Substitutions in a minibinder directed at the regulatory protein ArsR

A tryptophan flanked by arginines stood out in the site studied on the target, the regulatory protein ArsR from Halanaerobium. It lay on a strand, alongside helices and loops that mixed acidic and hydrophobic side chains. All structures and effects on binding described here were computed rather than measured.

Target sequence: MKKNKKIIKILKAIADQNRLEMLKLLSSEQLCSCHFVDILEISQPNVSHHLKILKEAGLIKASKRGRWIDYSLNKENIKLVKKEIDNILENKKIIKSNLI

Starting binder sequence: PPLSPAERARARADEALTRATVAYLEELAEELPFPAFTETFRRIHGEAMALMSHEGARGFRGRALRVHYRRKEAHEAEMERRGIRHQ

The 87-residue binder initially met the target through its third helix. Each trial made one substitution in the current lead, meaning the best design up to that point, and was compared with it.

Trial 1 made G62Y, and the variant's predicted hold on the target was looser than that of the starting design. Binder G62, in helix 3, had only grazed target H35, D38 and I39. With tyrosine there, no reliable complex was obtained, perhaps because the ring had no room against this target helix.

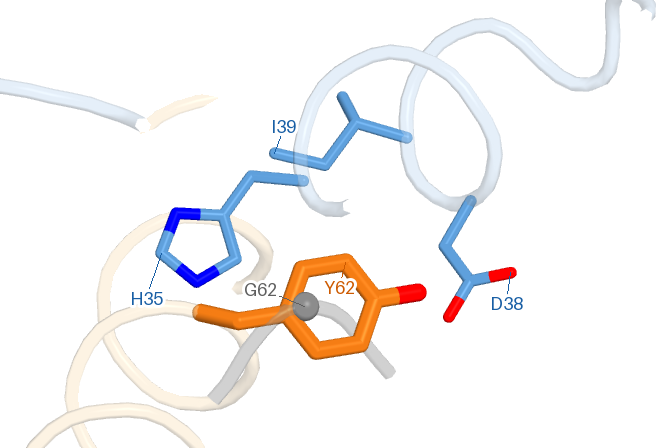
G62Y with target H35, D38 and I39, showing the old residue in gray, the new one in orange and the target's residues in blue. Each close-up shows one of several predicted models, with close polar atoms joined by dashes; a bond that most other predictions lack is treated as absent in the text.

In trial 2, H54L in the binder was predicted to weaken binding greatly. The helix 3 histidine had made only glancing contact with target R65 and W68, yet the leucine variant could not be placed with confidence. Such slight contacts did not explain so large a loss.

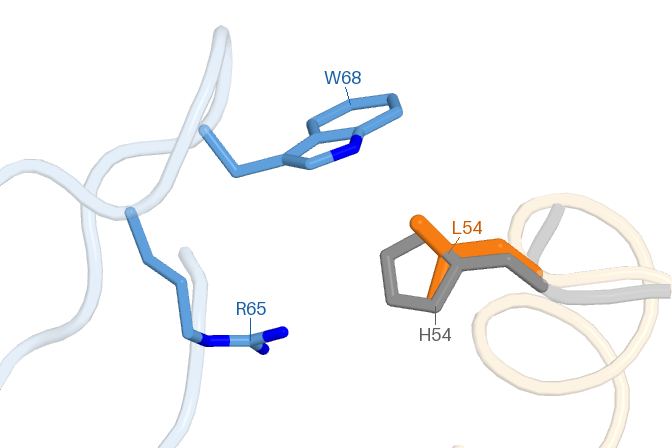
H54L, overlaid on the earlier design's pose, with target R65 and W68.

For the Y69F variant of trial 3, computed affinity declined sharply. Binder Y69, in helix 3, had lain against target E21, I39 and L40 and hydrogen-bonded to E21. Phenylalanine retained the ring but left the binding mode uncertain, suggesting that the hydroxyl and its bond to the carboxylate helped anchor the helix.

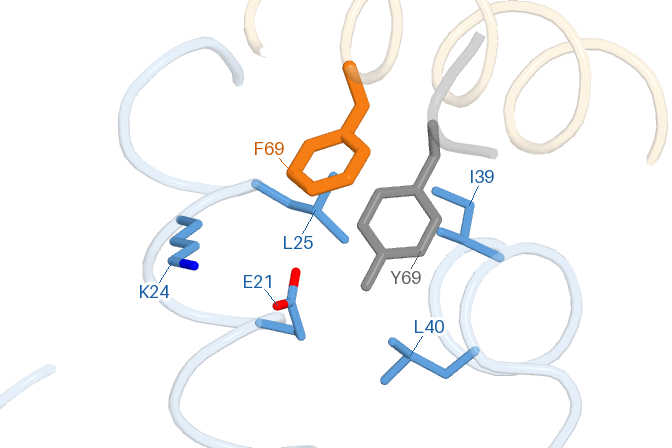
Y69F with target E21, K24, L25, I39 and L40.

Under R61H, in trial 4, predicted affinity went down steeply. Binder R61, also in helix 3, had formed a salt bridge with target E29 and a hydrogen bond to the backbone of Q30. The variant had no dependable pose. Histidine, being shorter and mostly uncharged, was probably unable to engage this loop in the same way.

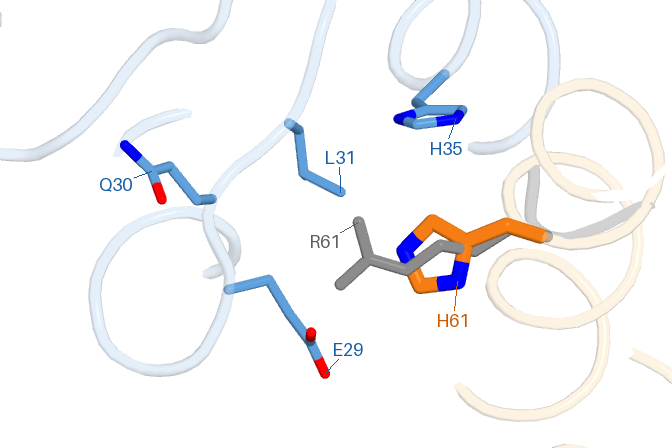
R61H, overlaid on the earlier design's pose, with target E29, Q30, L31 and H35.

The G62L variant of trial 5 was predicted to bind worse and was dropped. Where glycine had sat lightly beside target H35, D38 and I39, leucine gave no convincing arrangement. An aliphatic side chain might have suited I39, but apparently could not be accommodated here.

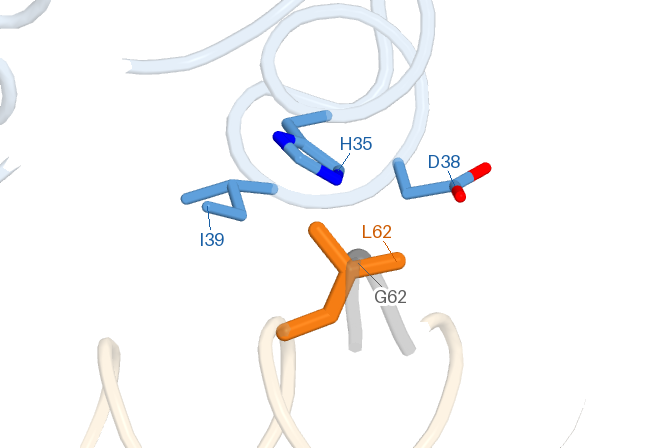
G62L with target H35, D38 and I39.

Trial 6 made R66N, and the modelled hold on the target was far looser than that of the current lead. Binder R66 had stretched from helix 3 across target D38, I39 and E41, whereas the variant's position was unresolved. Asparagine presumably lacked both the length to cover this patch and the positive charge to complement its acids.

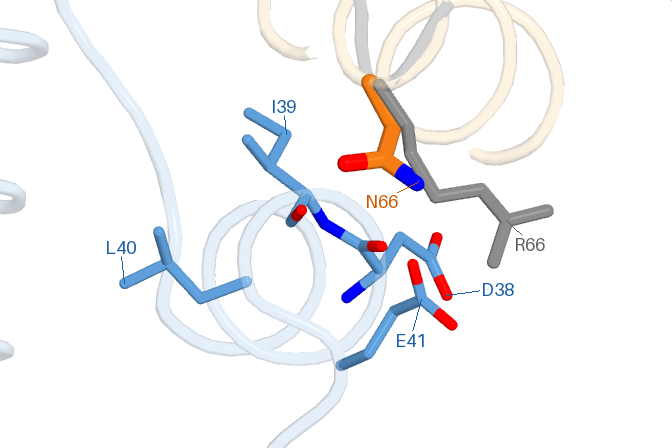
R66N, overlaid on the earlier design's pose, with target D38, I39, L40 and E41.

In trial 7, L65F in the binder greatly weakened predicted binding. The helix 3 leucine had made a hydrophobic contact with target I39. Although phenylalanine is also nonpolar, it yielded no trustworthy complex, so its larger, rigid ring may have been the wrong shape for the space.

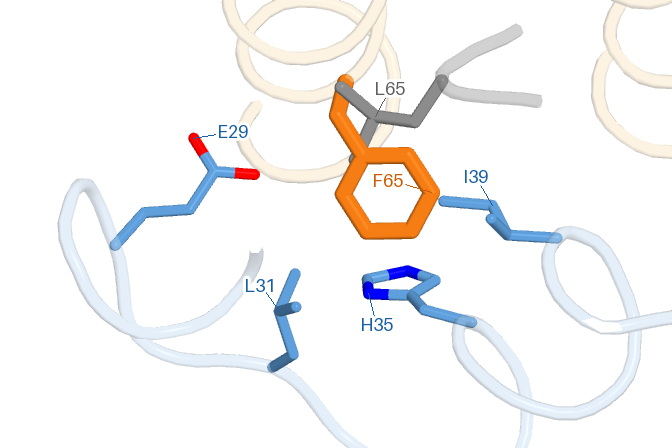
L65F with target E29, L31, H35 and I39.

For the R61K variant of trial 8, predicted affinity improved. Lysine preserved the salt bridge with target E29 and the hydrogen bond to the Q30 backbone, and also settled against H35. Its slimmer tip plausibly fitted better than that of arginine while supplying the reach and charge that histidine had lacked. This variant became the current lead.

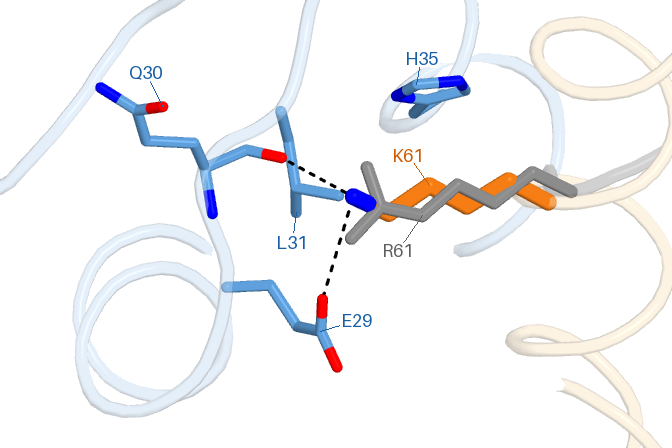
R61K with target E29, Q30, L31 and H35.

Under G62S, in trial 9, computed affinity fell by a wide margin. Even this small addition facing target H35, D38 and I39 left the binder without a well-defined placement. A close approach between the helices might have required glycine, although bulk alone did not explain why the penalty was so severe.

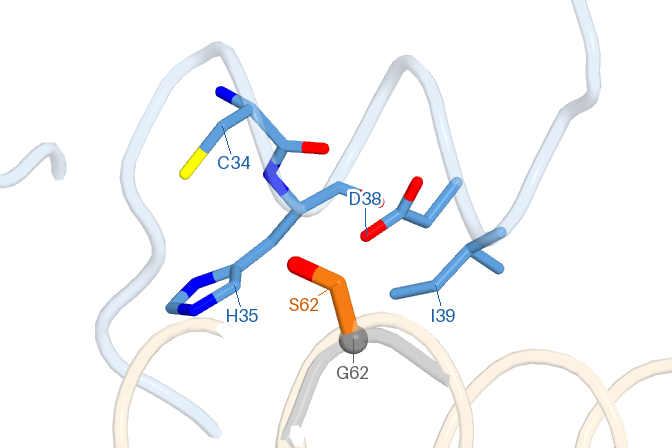
G62S, overlaid on the earlier design's pose, with target C34, H35, D38 and I39.

The E55Y variant of trial 10 was expected to bind worse and was set aside. In the current lead, binder E55 in helix 3 formed a salt bridge with target R67 and a hydrogen bond to W68. Tyrosine made neither and merely brushed R67, which suggested that this basic edge of the site preferred a carboxylate to an aromatic ring.

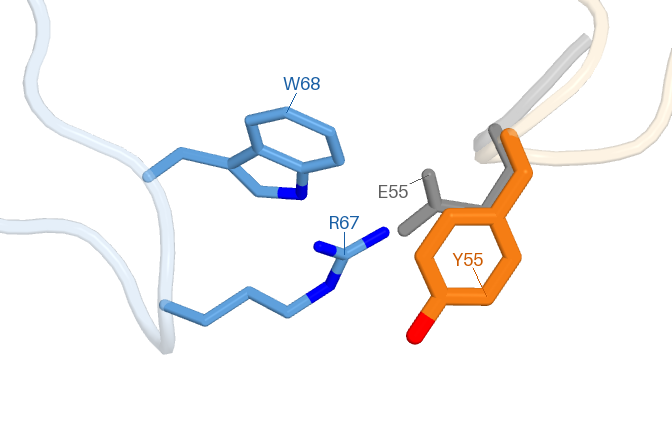
E55Y with target R67 and W68.

Trial 11 made R58H, and the predicted hold on the target was firmer than that of the current lead. Binder R58, in helix 3, had rested on target C34 and W68, with a backbone hydrogen bond to H35 and a salt bridge to target D70, but its charge lay close to that of target R65. Histidine gave up the salt bridge and retained the packing and backbone bond. It also packed against target C32 and H35 and hydrogen-bonded to R65 and W68. A snugger fit and relief of charge repulsion probably outweighed the lost ion pair. R58H was carried forward with R61K.

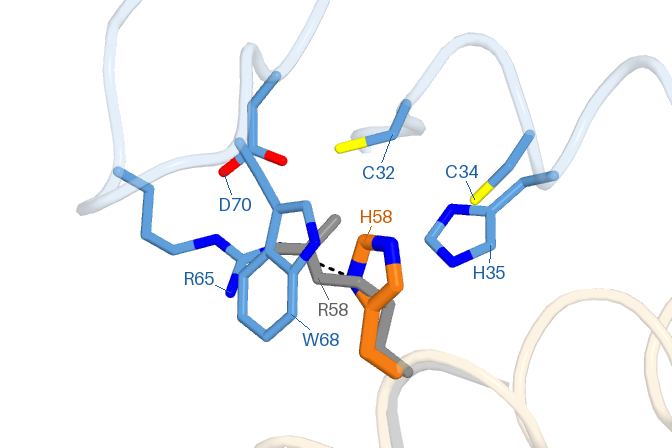
R58H with target C32, C34, H35, R65, W68 and D70.

In trial 12, H45R in the binder strengthened predicted binding. The histidine, in helix 2, had made no consistent contact with the target, whereas the longer, charged arginine reached target E29 and formed a salt bridge. Binder K61 also came to pack against E29, while binder L65 ceased to do so. A second positive partner for this glutamate was the likely source of the gain, and H45R joined the current lead.

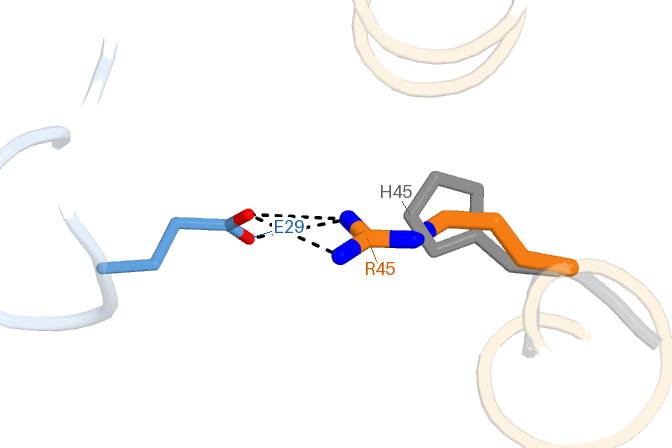
H45R with target E29.

For the H68Q variant of trial 13, computed affinity held roughly steady. Neither histidine nor glutamine at this helix 3 position made lasting contact with the target, consistent with a residue outside the interface. The substitution was not adopted.

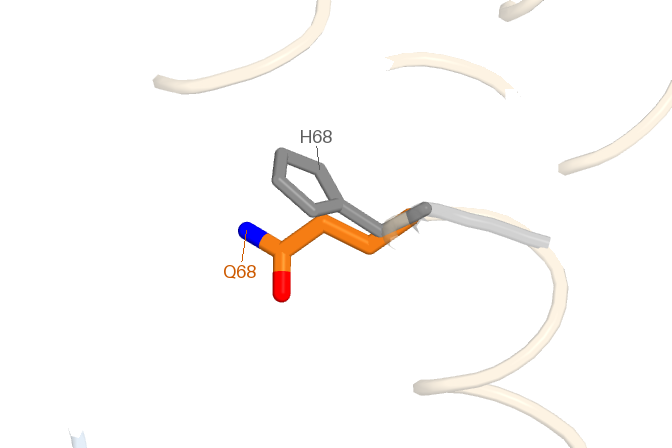
H68Q, with no target residue near enough to be drawn.

Under K61L, in trial 14, predicted affinity went down. Lysine had packed against target E29 and H35 while bonding to the E29 carboxylate and the Q30 backbone. Leucine, whose side chain could form neither bond, only skimmed target L31 and H35. Binder L65 regained its contact with E29, apparently too little to compensate, and K61 was retained.

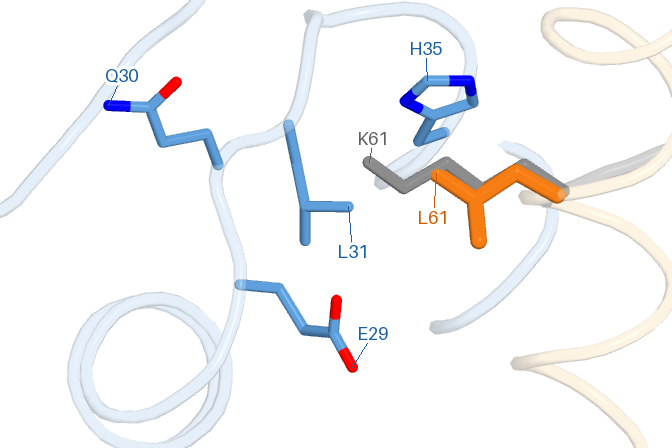
K61L with target E29, Q30, L31 and H35.

The G62Q variant of trial 15 was predicted to bind far worse and was discarded. Glutamine offered flexibility and hydrogen-bonding groups where glycine had lightly met target H35, D38 and I39, but no credible complex emerged. Aromatic, aliphatic and polar replacements had thus all fared poorly, implying that the absence of a side chain was what suited this position.

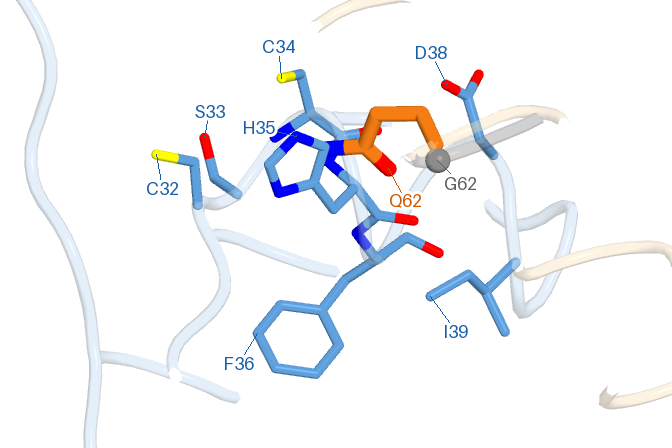
G62Q, overlaid on the earlier design's pose, with target C32, C34, H35, D38, I39 and their neighbors.

Trial 16 made H58R, and the modelled hold on the target was looser than that of the current lead. Histidine had nestled among target C32, C34, H35 and W68. The restored arginine kept only the backbone hydrogen bond to H35 and the packing against W68. This agreed with trial 11 and indicated that the compact ring remained the better fit with binder R45 present.

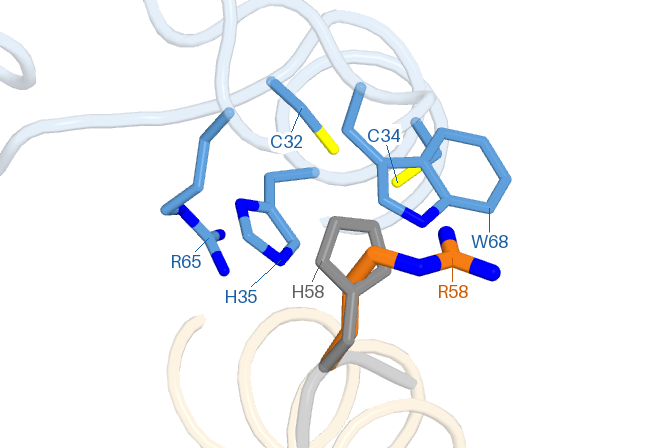
H58R with target C32, C34, H35, R65 and W68.

In trial 17, H54P in the binder left predicted binding about as it was, and the current lead was unchanged. Histidine and proline each made only marginal contact with target W68. The imidazole therefore seemed dispensable in this design, but the contacts did not reveal why proline, which often disrupts helices, was tolerated when leucine had been so costly in the starting design.

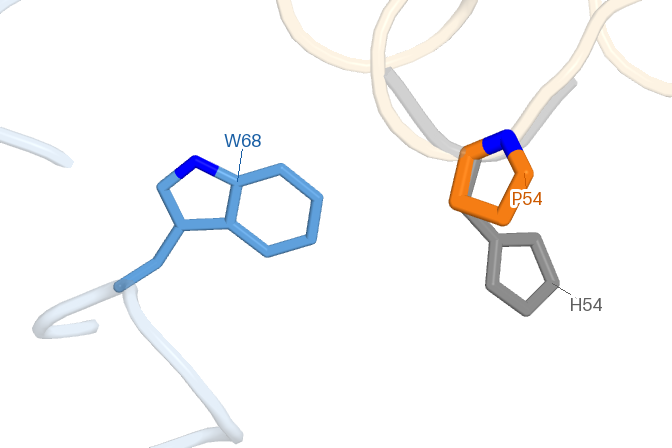
H54P with target W68.

The best design overall was that of trial 12, carrying H45R, R58H and R61K. It was predicted to bind far better than the starting design, and its interface was modelled with confidence.

Final binder sequence: PPLSPAERARARADEALTRATVAYLEELAEELPFPAFTETFRRIRGEAMALMSHEGAHGFKGRALRVHYRRKEAHEAEMERRGIRHQ

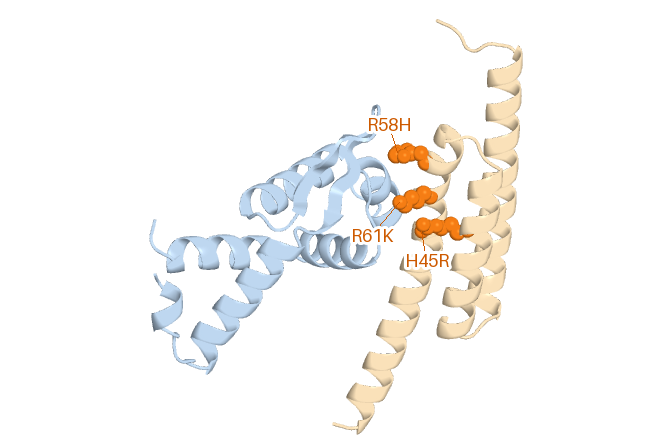
The final complex, with the target in pale blue, the binder in pale orange and the side chains changed by H45R, R58H and R61K as orange spheres.

Taken together, the predictions favored an interface carried by binder helix 3, with support from helix 2. Near target W68, they preferred an acidic residue at binder position 55 to pair with target R67, and a compact, largely neutral histidine at position 58 to fit among target C32, C34, H35 and W68. Target E29 was best served by long, positively charged side chains, namely arginine at binder position 45 and lysine at 61.

Around target I39, the favored binder residues were glycine at 62, leucine at 65, arginine at 66 and tyrosine at 69, whose hydroxyl reached target E21. Binder R66 and R70 both formed salt bridges with target E41 in the final model, although R70 was never varied. The predictions argued against adding a side chain at binder position 62, removing the charge at 55, 61 or 66, placing arginine at 58, or using phenylalanine at 65 or 69. Leucine at 54 was also disfavored, for reasons that remained unclear.